Our target was human MGME1, a mitochondrial exonuclease (UniProt Q9BQP7), with this sequence: VPQNWFPIFNPERSDKPNASDPSVPLKIPLQRNVIPSVTRVLQQTMTKQQVFLLERWKQRMILELGEDGFKEYTSNVFLQGKRFHEALESILSPQETLKERDENLLKSGYIESVQHILKDVSGVRALESAVQHETLNYIGLLDCVAEYQGKLCVIDWKTSEKPKPFIQSTFDNPLQVVAYMGAMNHDTNYSFQVQCGLIVVAYKDGSPAHPHFMDAELCSQYWTKWLLRLEEYTEKKKNQ

Our starting design was a helical minibinder of 88 residues: SPERLEEIIRKLEEAVKLFEEGKIEEALEILWEVLEELMELIEETGDPELYEILLRVFEALDLIDEGRPEEAIRILEEAIRRLEELIE

Predicted starting complex, target first:
Amino acid sequence: VPQNWFPIFNPERSDKPNASDPSVPLKIPLQRNVIPSVTRVLQQTMTKQQVFLLERWKQRMILELGEDGFKEYTSNVFLQGKRFHEALESILSPQETLKERDENLLKSGYIESVQHILKDVSGVRALESAVQHETLNYIGLLDCVAEYQGKLCVIDWKTSEKPKPFIQSTFDNPLQVVAYMGAMNHDTNYSFQVQCGLIVVAYKDGSPAHPHFMDAELCSQYWTKWLLRLEEYTEKKKNQ
Amino acid sequence: SPERLEEIIRKLEEAVKLFEEGKIEEALEILWEVLEELMELIEETGDPELYEILLRVFEALDLIDEGRPEEAIRILEEAIRRLEELIE
Repeated sequence: VPQNWFPIFNPERSDKPNASDPSVPLKIPLQRNVIPSVTRVLQQTMTKQQVFLLERWKQRMILELGEDGFKEYTSNVFLQGKRFHEALESILSPQETLKERDENLLKSGYIESVQHILKDVSGVRALESAVQHETLNYIGLLDCVAEYQGKLCVIDWKTSEKPKPFIQSTFDNPLQVVAYMGAMNHDTNYSFQVQCGLIVVAYKDGSPAHPHFMDAELCSQYWTKWLLRLEEYTEKKKNQ
Repeated sequence: SPERLEEIIRKLEEAVKLFEEGKIEEALEILWEVLEELMELIEETGDPELYEILLRVFEALDLIDEGRPEEAIRILEEAIRRLEELIE
């Protein structure tokens, strides 16, 4: 049970679209800051099981590819993920002309993988937008806020080499989503709130992506776990 | 401690029952709890048999994600038997 509990939702905010809202998605710039990011908090508070899996995977890959092969492999995976997010931002932005941008950016198995999800995404309210929780003192950069099948969601896009048909197999992704949601819901740069989340896991071979919808109750459950990870992070930094 | 091993066994038996009932997400949550408890026991005891059982539980998780639950169940049932031997 967290010592410093704080609500994920803001009852003073509406989750309904404002008729006067601009049609251009919000893109709040990420500013230099001394407070930790969501991803840094999660990376620094990995569970023993997560650390074990990562280290075991690393050793098996090094055994298969060699150290140099492993470094090249991981660099390529990172680049593919970065290109995937760039492509999605481009696809979801109403102000960009896609036909003359980098066509190779849009030609990937990952983009093919998410096509059936994108058909259900509409009403994009934010893309690659900074969030800050001034009370809990953390920042993040959310991927997307949009409607998915009629529900306004914080949407997080992920690539994976292994199938992730169950949310329980997505490690810290649900914590990342709710951390962004809780920050956005209390960030003065935003006039609305979001109560649902969506994790979309995409595959390089174009296989259909797995969506993991998180309703408000599930978001609240993961929010409690996020608060514990943030407390753990804070305690570690006090002892350094 | 036999009590902690008995609790792990109970959780694994519950997970197997949930997998057989098609309640995959609930079973997966229990398996992650088992992994946490096994890691704690391994740190405390250094028992190599517990380490091997840990690896088998991770393998079962992978099989579930790959759509191969019958194979995962067999692995978990063997893990239960191996844990029971440690109590005796």

The site had two patches. One centred on a target helix carrying K48, Q49, F52, L53 and R56, and the other on a loop and short helix running from K162 to F171. The binder laid its second and third helices across both. Its M39, Y51, L54, L55 and F58 gathered around target F52, its I24, L28 and I64 met target F166, and its W32 bridged the patches. Every structure and change in binding that follows was computed by a prediction model, and none was measured.

We began with L28I/E29D/M39L, and the thing to know is that it slightly weakened the predicted interaction. Binder I28 kept the leucine's partners, while L39 added target Q49 to K48 and F52. But D29, a carbon shorter than glutamate, lost the hydrogen bond to target Q168. Binder W32 also traded its hydrogen bond to the Q168 backbone for a backbone bond with target Q49. Shorter reach at 29 may have mattered here, though no mutation was isolated.

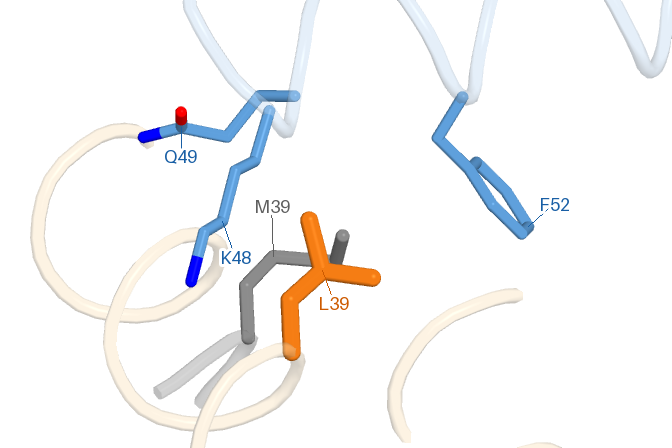
M39L beside target K48, Q49 and F52, with the old side chain in gray, the new one in orange and target residues in blue. Here and below, any dashes link polar atoms that lie close in one sampled model; only those that persist from model to model count as bonds in the text.

Now consider L28Y/M39L, again made on the starting design, which worsened modelled binding. Binder L39 and W32 behaved as before. The tyrosine stayed against target F166 and Q168 and added a hydrogen bond to S169, so an extra bond was no guarantee of progress. The ring may have been awkwardly large, or the cost may have come from M39L.

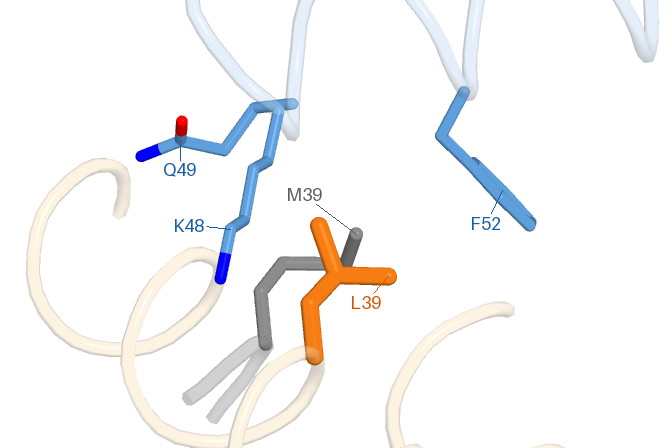
M39L with target K48, Q49 and F52.

In round three, given E29D/M39L/Y51F, predicted binding dropped sharply. The original side chains had engaged target Q168, K48 and F52, but now the binder could not be placed reliably, so there were no trustworthy contacts to read. Y51F removed only a hydroxyl, and with two companions it could not take the blame alone.

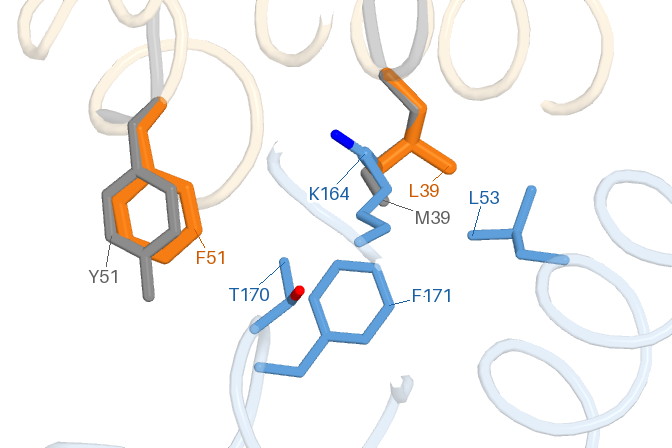
M39L and Y51F, with the old binder laid onto the new pose, near target L53, K164, T170 and F171.

Introduced into the starting binder, E36S/M39W/F58L was a setback for computed binding. The short serine hardly reached target Q49. W39 lay against target Q49 and F52 but left K48, which also lost its salt bridge to binder E43. L58 kept target L53 and let go of F52, while binder W32 lost L53 and its Q168 bond. A new backbone hydrogen bond between binder L35 and target Q49 apparently did not compensate.

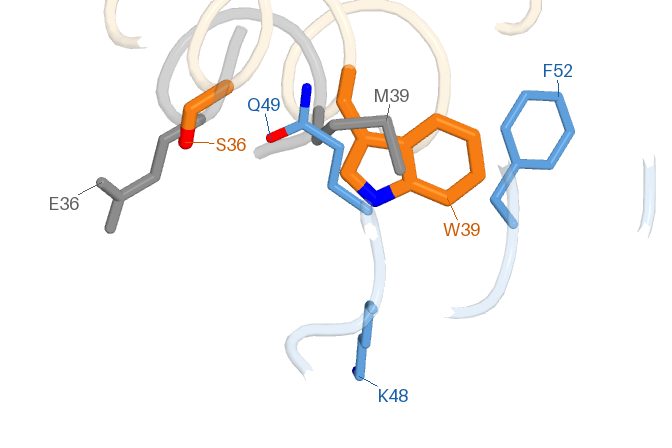
M39W and E36S with target K48, Q49 and F52.

Introduced into the baseline, still our starting design, M39I/L55I/L61W produced no real net change in predicted binding. Binder L61 had lacked a steady partner, whereas tryptophan, with its broad ring and NH donor, rested on target Q168 and hydrogen-bonded to S169. I39 added target Q49, and I55 kept F52 and R56. Binder W32 again lost target L53 and its Q168 bond, perhaps offsetting those gains. The baseline stayed put.

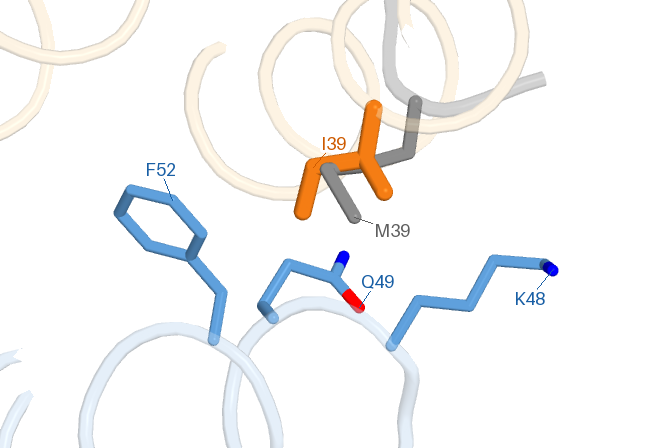
M39I with target K48, Q49 and F52.

A quick pass on round six, I24M/L55I/L61W: it helped predicted binding and became the baseline. I55 and W61 made the contacts we just saw, and the flexible M24 took over against target F166. Binder W32 suffered the same losses, but this time gained contact with target Q50 and a backbone hydrogen bond to Q49. The advantage over round five could have come from adding methionine at 24, keeping it at 39, or both.

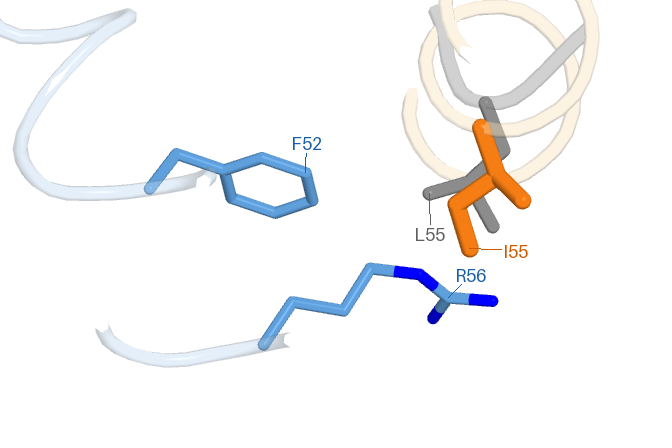
L55I with target F52 and R56.

The thing to know about M39I/F58V, made on that new baseline, is that it greatly weakened the modelled interaction. No dependable pose emerged. Binder M39 and F58 had both touched target F52, so replacing them together with shorter, branched side chains may have left too little around that ring in this background.

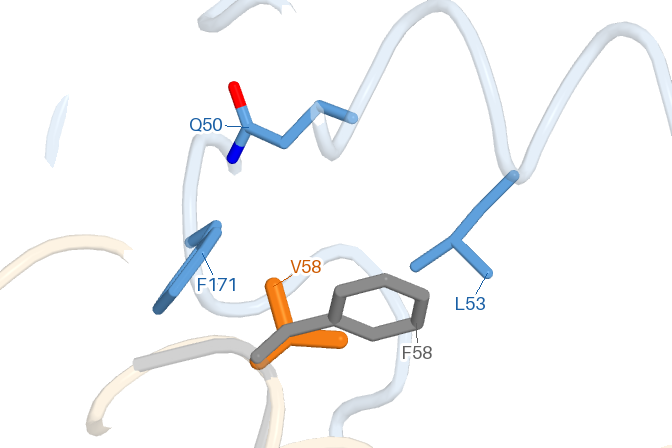
F58V, with the old binder laid onto the new pose, near target Q50, L53 and F171.

Consider next E29D/M39I/F58I, which made predicted binding far worse. The binder settled differently: D29 had no steady hold on target Q168, I39 met V51 in place of F52, and I58 exchanged L53 for R56. Changing 39 and 58 together again looked suspect, although E29D clouded the comparison.

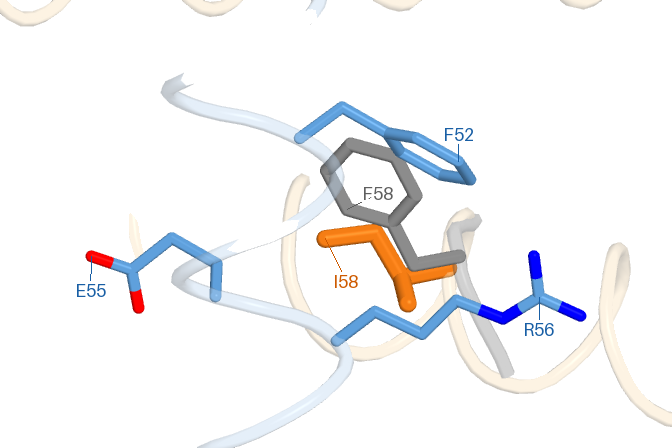
F58I, with the old binder laid onto the new pose, near target F52, E55 and R56.

Given the single mutation E66F, computed binding fell. The glutamate had only grazed target P163. The phenylalanine sat among target L218, Q221, Y222 and K225, with a backbone hydrogen bond to Q221, and the pose changed. An exposed aromatic ring tends to favor burial, and this one plausibly drew the binder toward a competing surface.

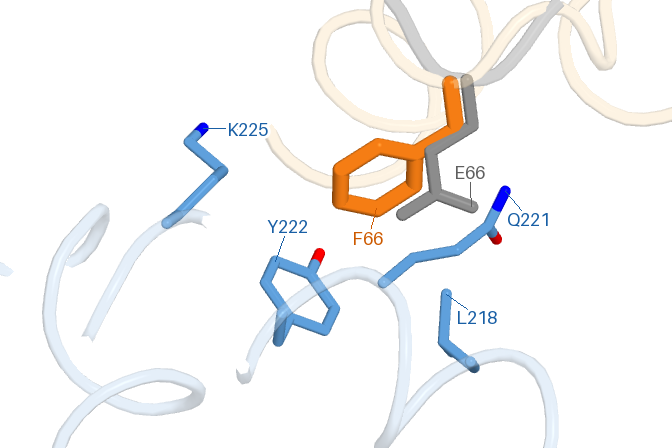
E66F, with the old binder laid onto the new pose, near target L218, Q221, Y222 and K225.

Introduced into the round-six binder, L35M/M39I/E59D was an improvement for predicted binding, and all three were carried forward. Binder L35 had just brushed target Q49, while the longer methionine lay against both Q49 and L53. I39 covered target K48, Q49 and F52, and D59 gave up a marginal touch on R56. Binder E40 gained a salt bridge to target K48, although E43 stopped packing against that lysine and F58 left target F52. Better filling along the target helix was a reasonable explanation, but the credit belonged to the set.

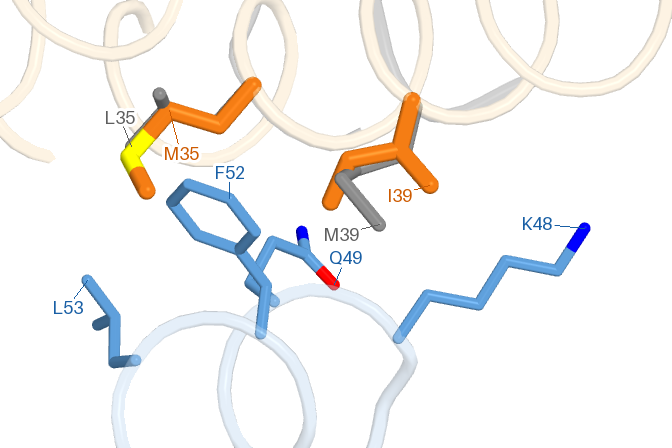
M39I and L35M with target K48, Q49, F52 and L53.

On this baseline, E25Y/Y51F produced a large loss in modelled binding. Position 25 shifted from target F166 and Q168 to I167 and Q168, gaining a backbone hydrogen bond to the latter, and F51 stayed on target F52. Binder F58 picked up target Q49 and F52, but E29, W32 and M35 lost packing against target Q168, Q50 and Q49, respectively. The bulky Y25 may have disturbed the second helix's fit. Notice, too, that both rounds with Y51F had gone badly, though the contacts showed no job for the hydroxyl.

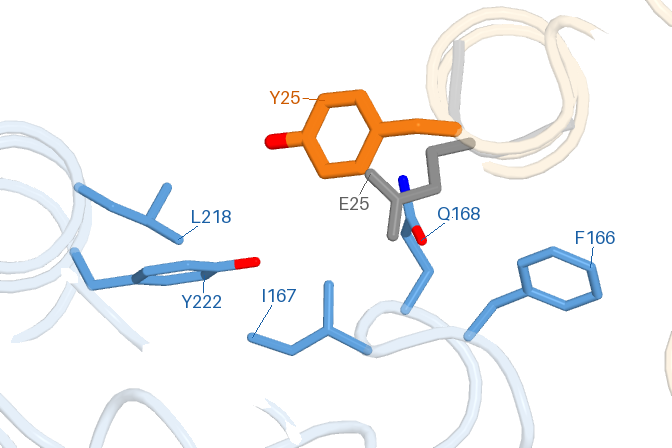
E25Y with target F166, I167, Q168, L218 and Y222.

A quick pass on L54I/F58V: it helped computed binding and became the baseline. I54 kept target F52, V58 kept target L53, and binder I55 regained contact with F52. Remember that F58V had been part of a large loss in round seven. By now, binder M35 also covered target L53, and F58 had already left F52, so its ring may have become dispensable. L54I could equally have contributed.

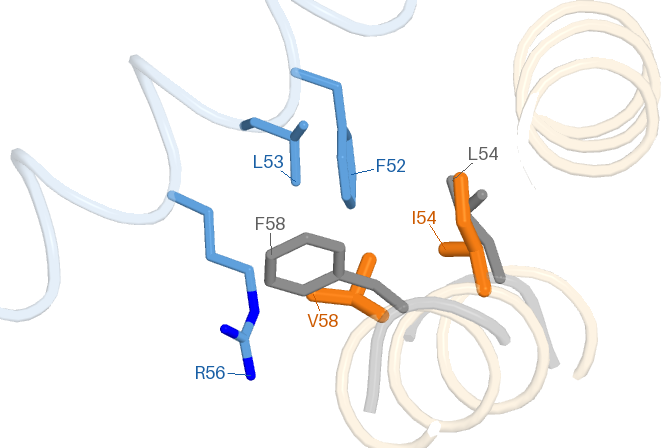
F58V and L54I with target F52, L53 and R56.

The thing to know about M24I/E29D/V58I is that it left the predicted interaction about where it was, and the baseline stood. I24 still met target F166. I58 reached target F52 as binder I55 lost it, possibly an even trade. And D29 kept the hydrogen bond to target Q168, so aspartate was long enough in this setting.

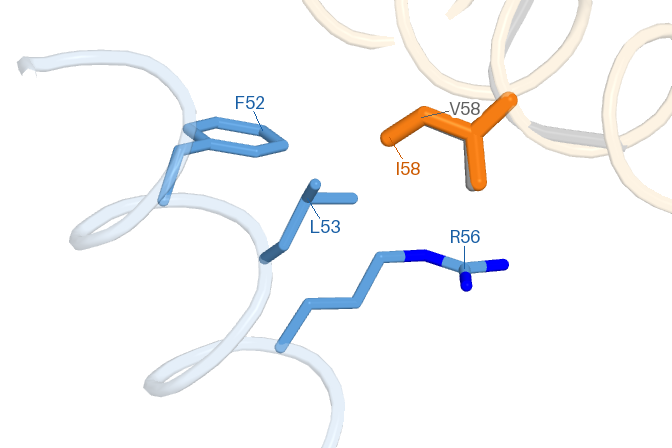
V58I with target F52, L53 and R56.

Consider I64K, which severely worsened modelled binding. Isoleucine had rested against target F166, and with lysine there the binder found no reliable placement. This mutation came alone, so the loss was its own. The likely reason was a charged side chain where the target's ring needed a nonpolar partner.

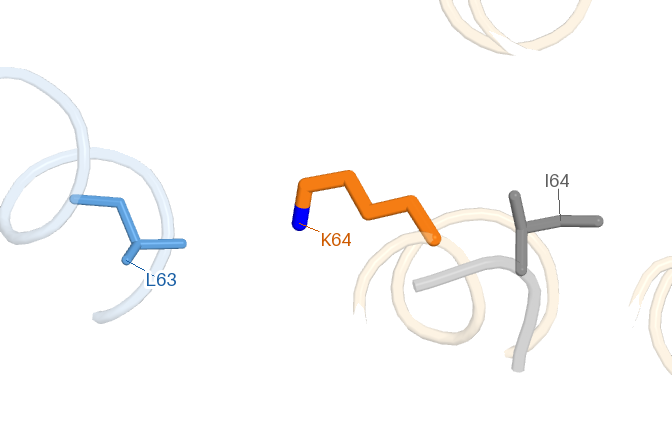
I64K, with the old binder laid onto the new pose, near target L63.

The best design was therefore the one from round twelve, carrying I24M/L35M/M39I/L54I/L55I/F58V/E59D/L61W. It was predicted to bind far better than the start, with a confidently modelled interface, and its sequence was: SPERLEEIIRKLEEAVKLFEEGKMEEALEILWEVMEELIELIEETGDPELYEIIIRVVDAWDLIDEGRPEEAIRILEEAIRRLEELIE

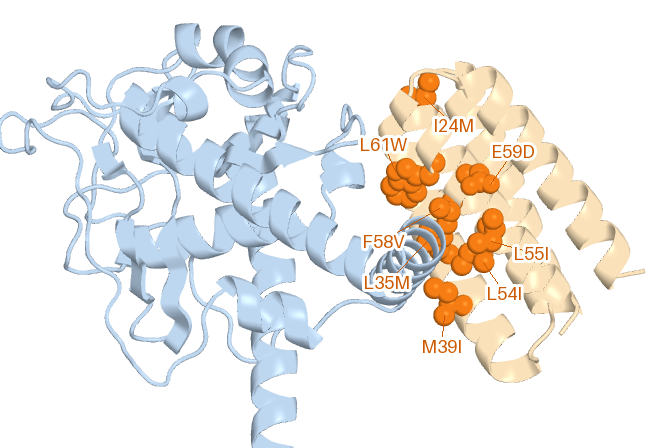
The final complex, with the target pale blue, the binder pale orange and side chains that differ from the start as orange spheres.

So what did this target want? Around its F166, the predictions favored nonpolar binder side chains: methionine or isoleucine at 24, leucine at 28 and, most clearly, isoleucine at 64. Around its F52 and L53, they favored binder M35, I39, Y51, I54 and I55, with valine or isoleucine at 58 once those neighbours were in place. Binder W32 spanned the patches, and W61 reached target Q168 and S169.

Acidic binder residues completed the best model. E29 and D65 hydrogen-bonded to target Q168 and S169, E40 and E43 paired with target K48, D59 with R56, and D62 with K162.

The predictions argued against lysine at binder position 64 and phenylalanine at 66. Less certainly, because the mutations came in groups, they disfavored aromatics at 25, 28 and 39, leucine at 39, phenylalanine at 51, and shrinking 58 before the surrounding packing could support it.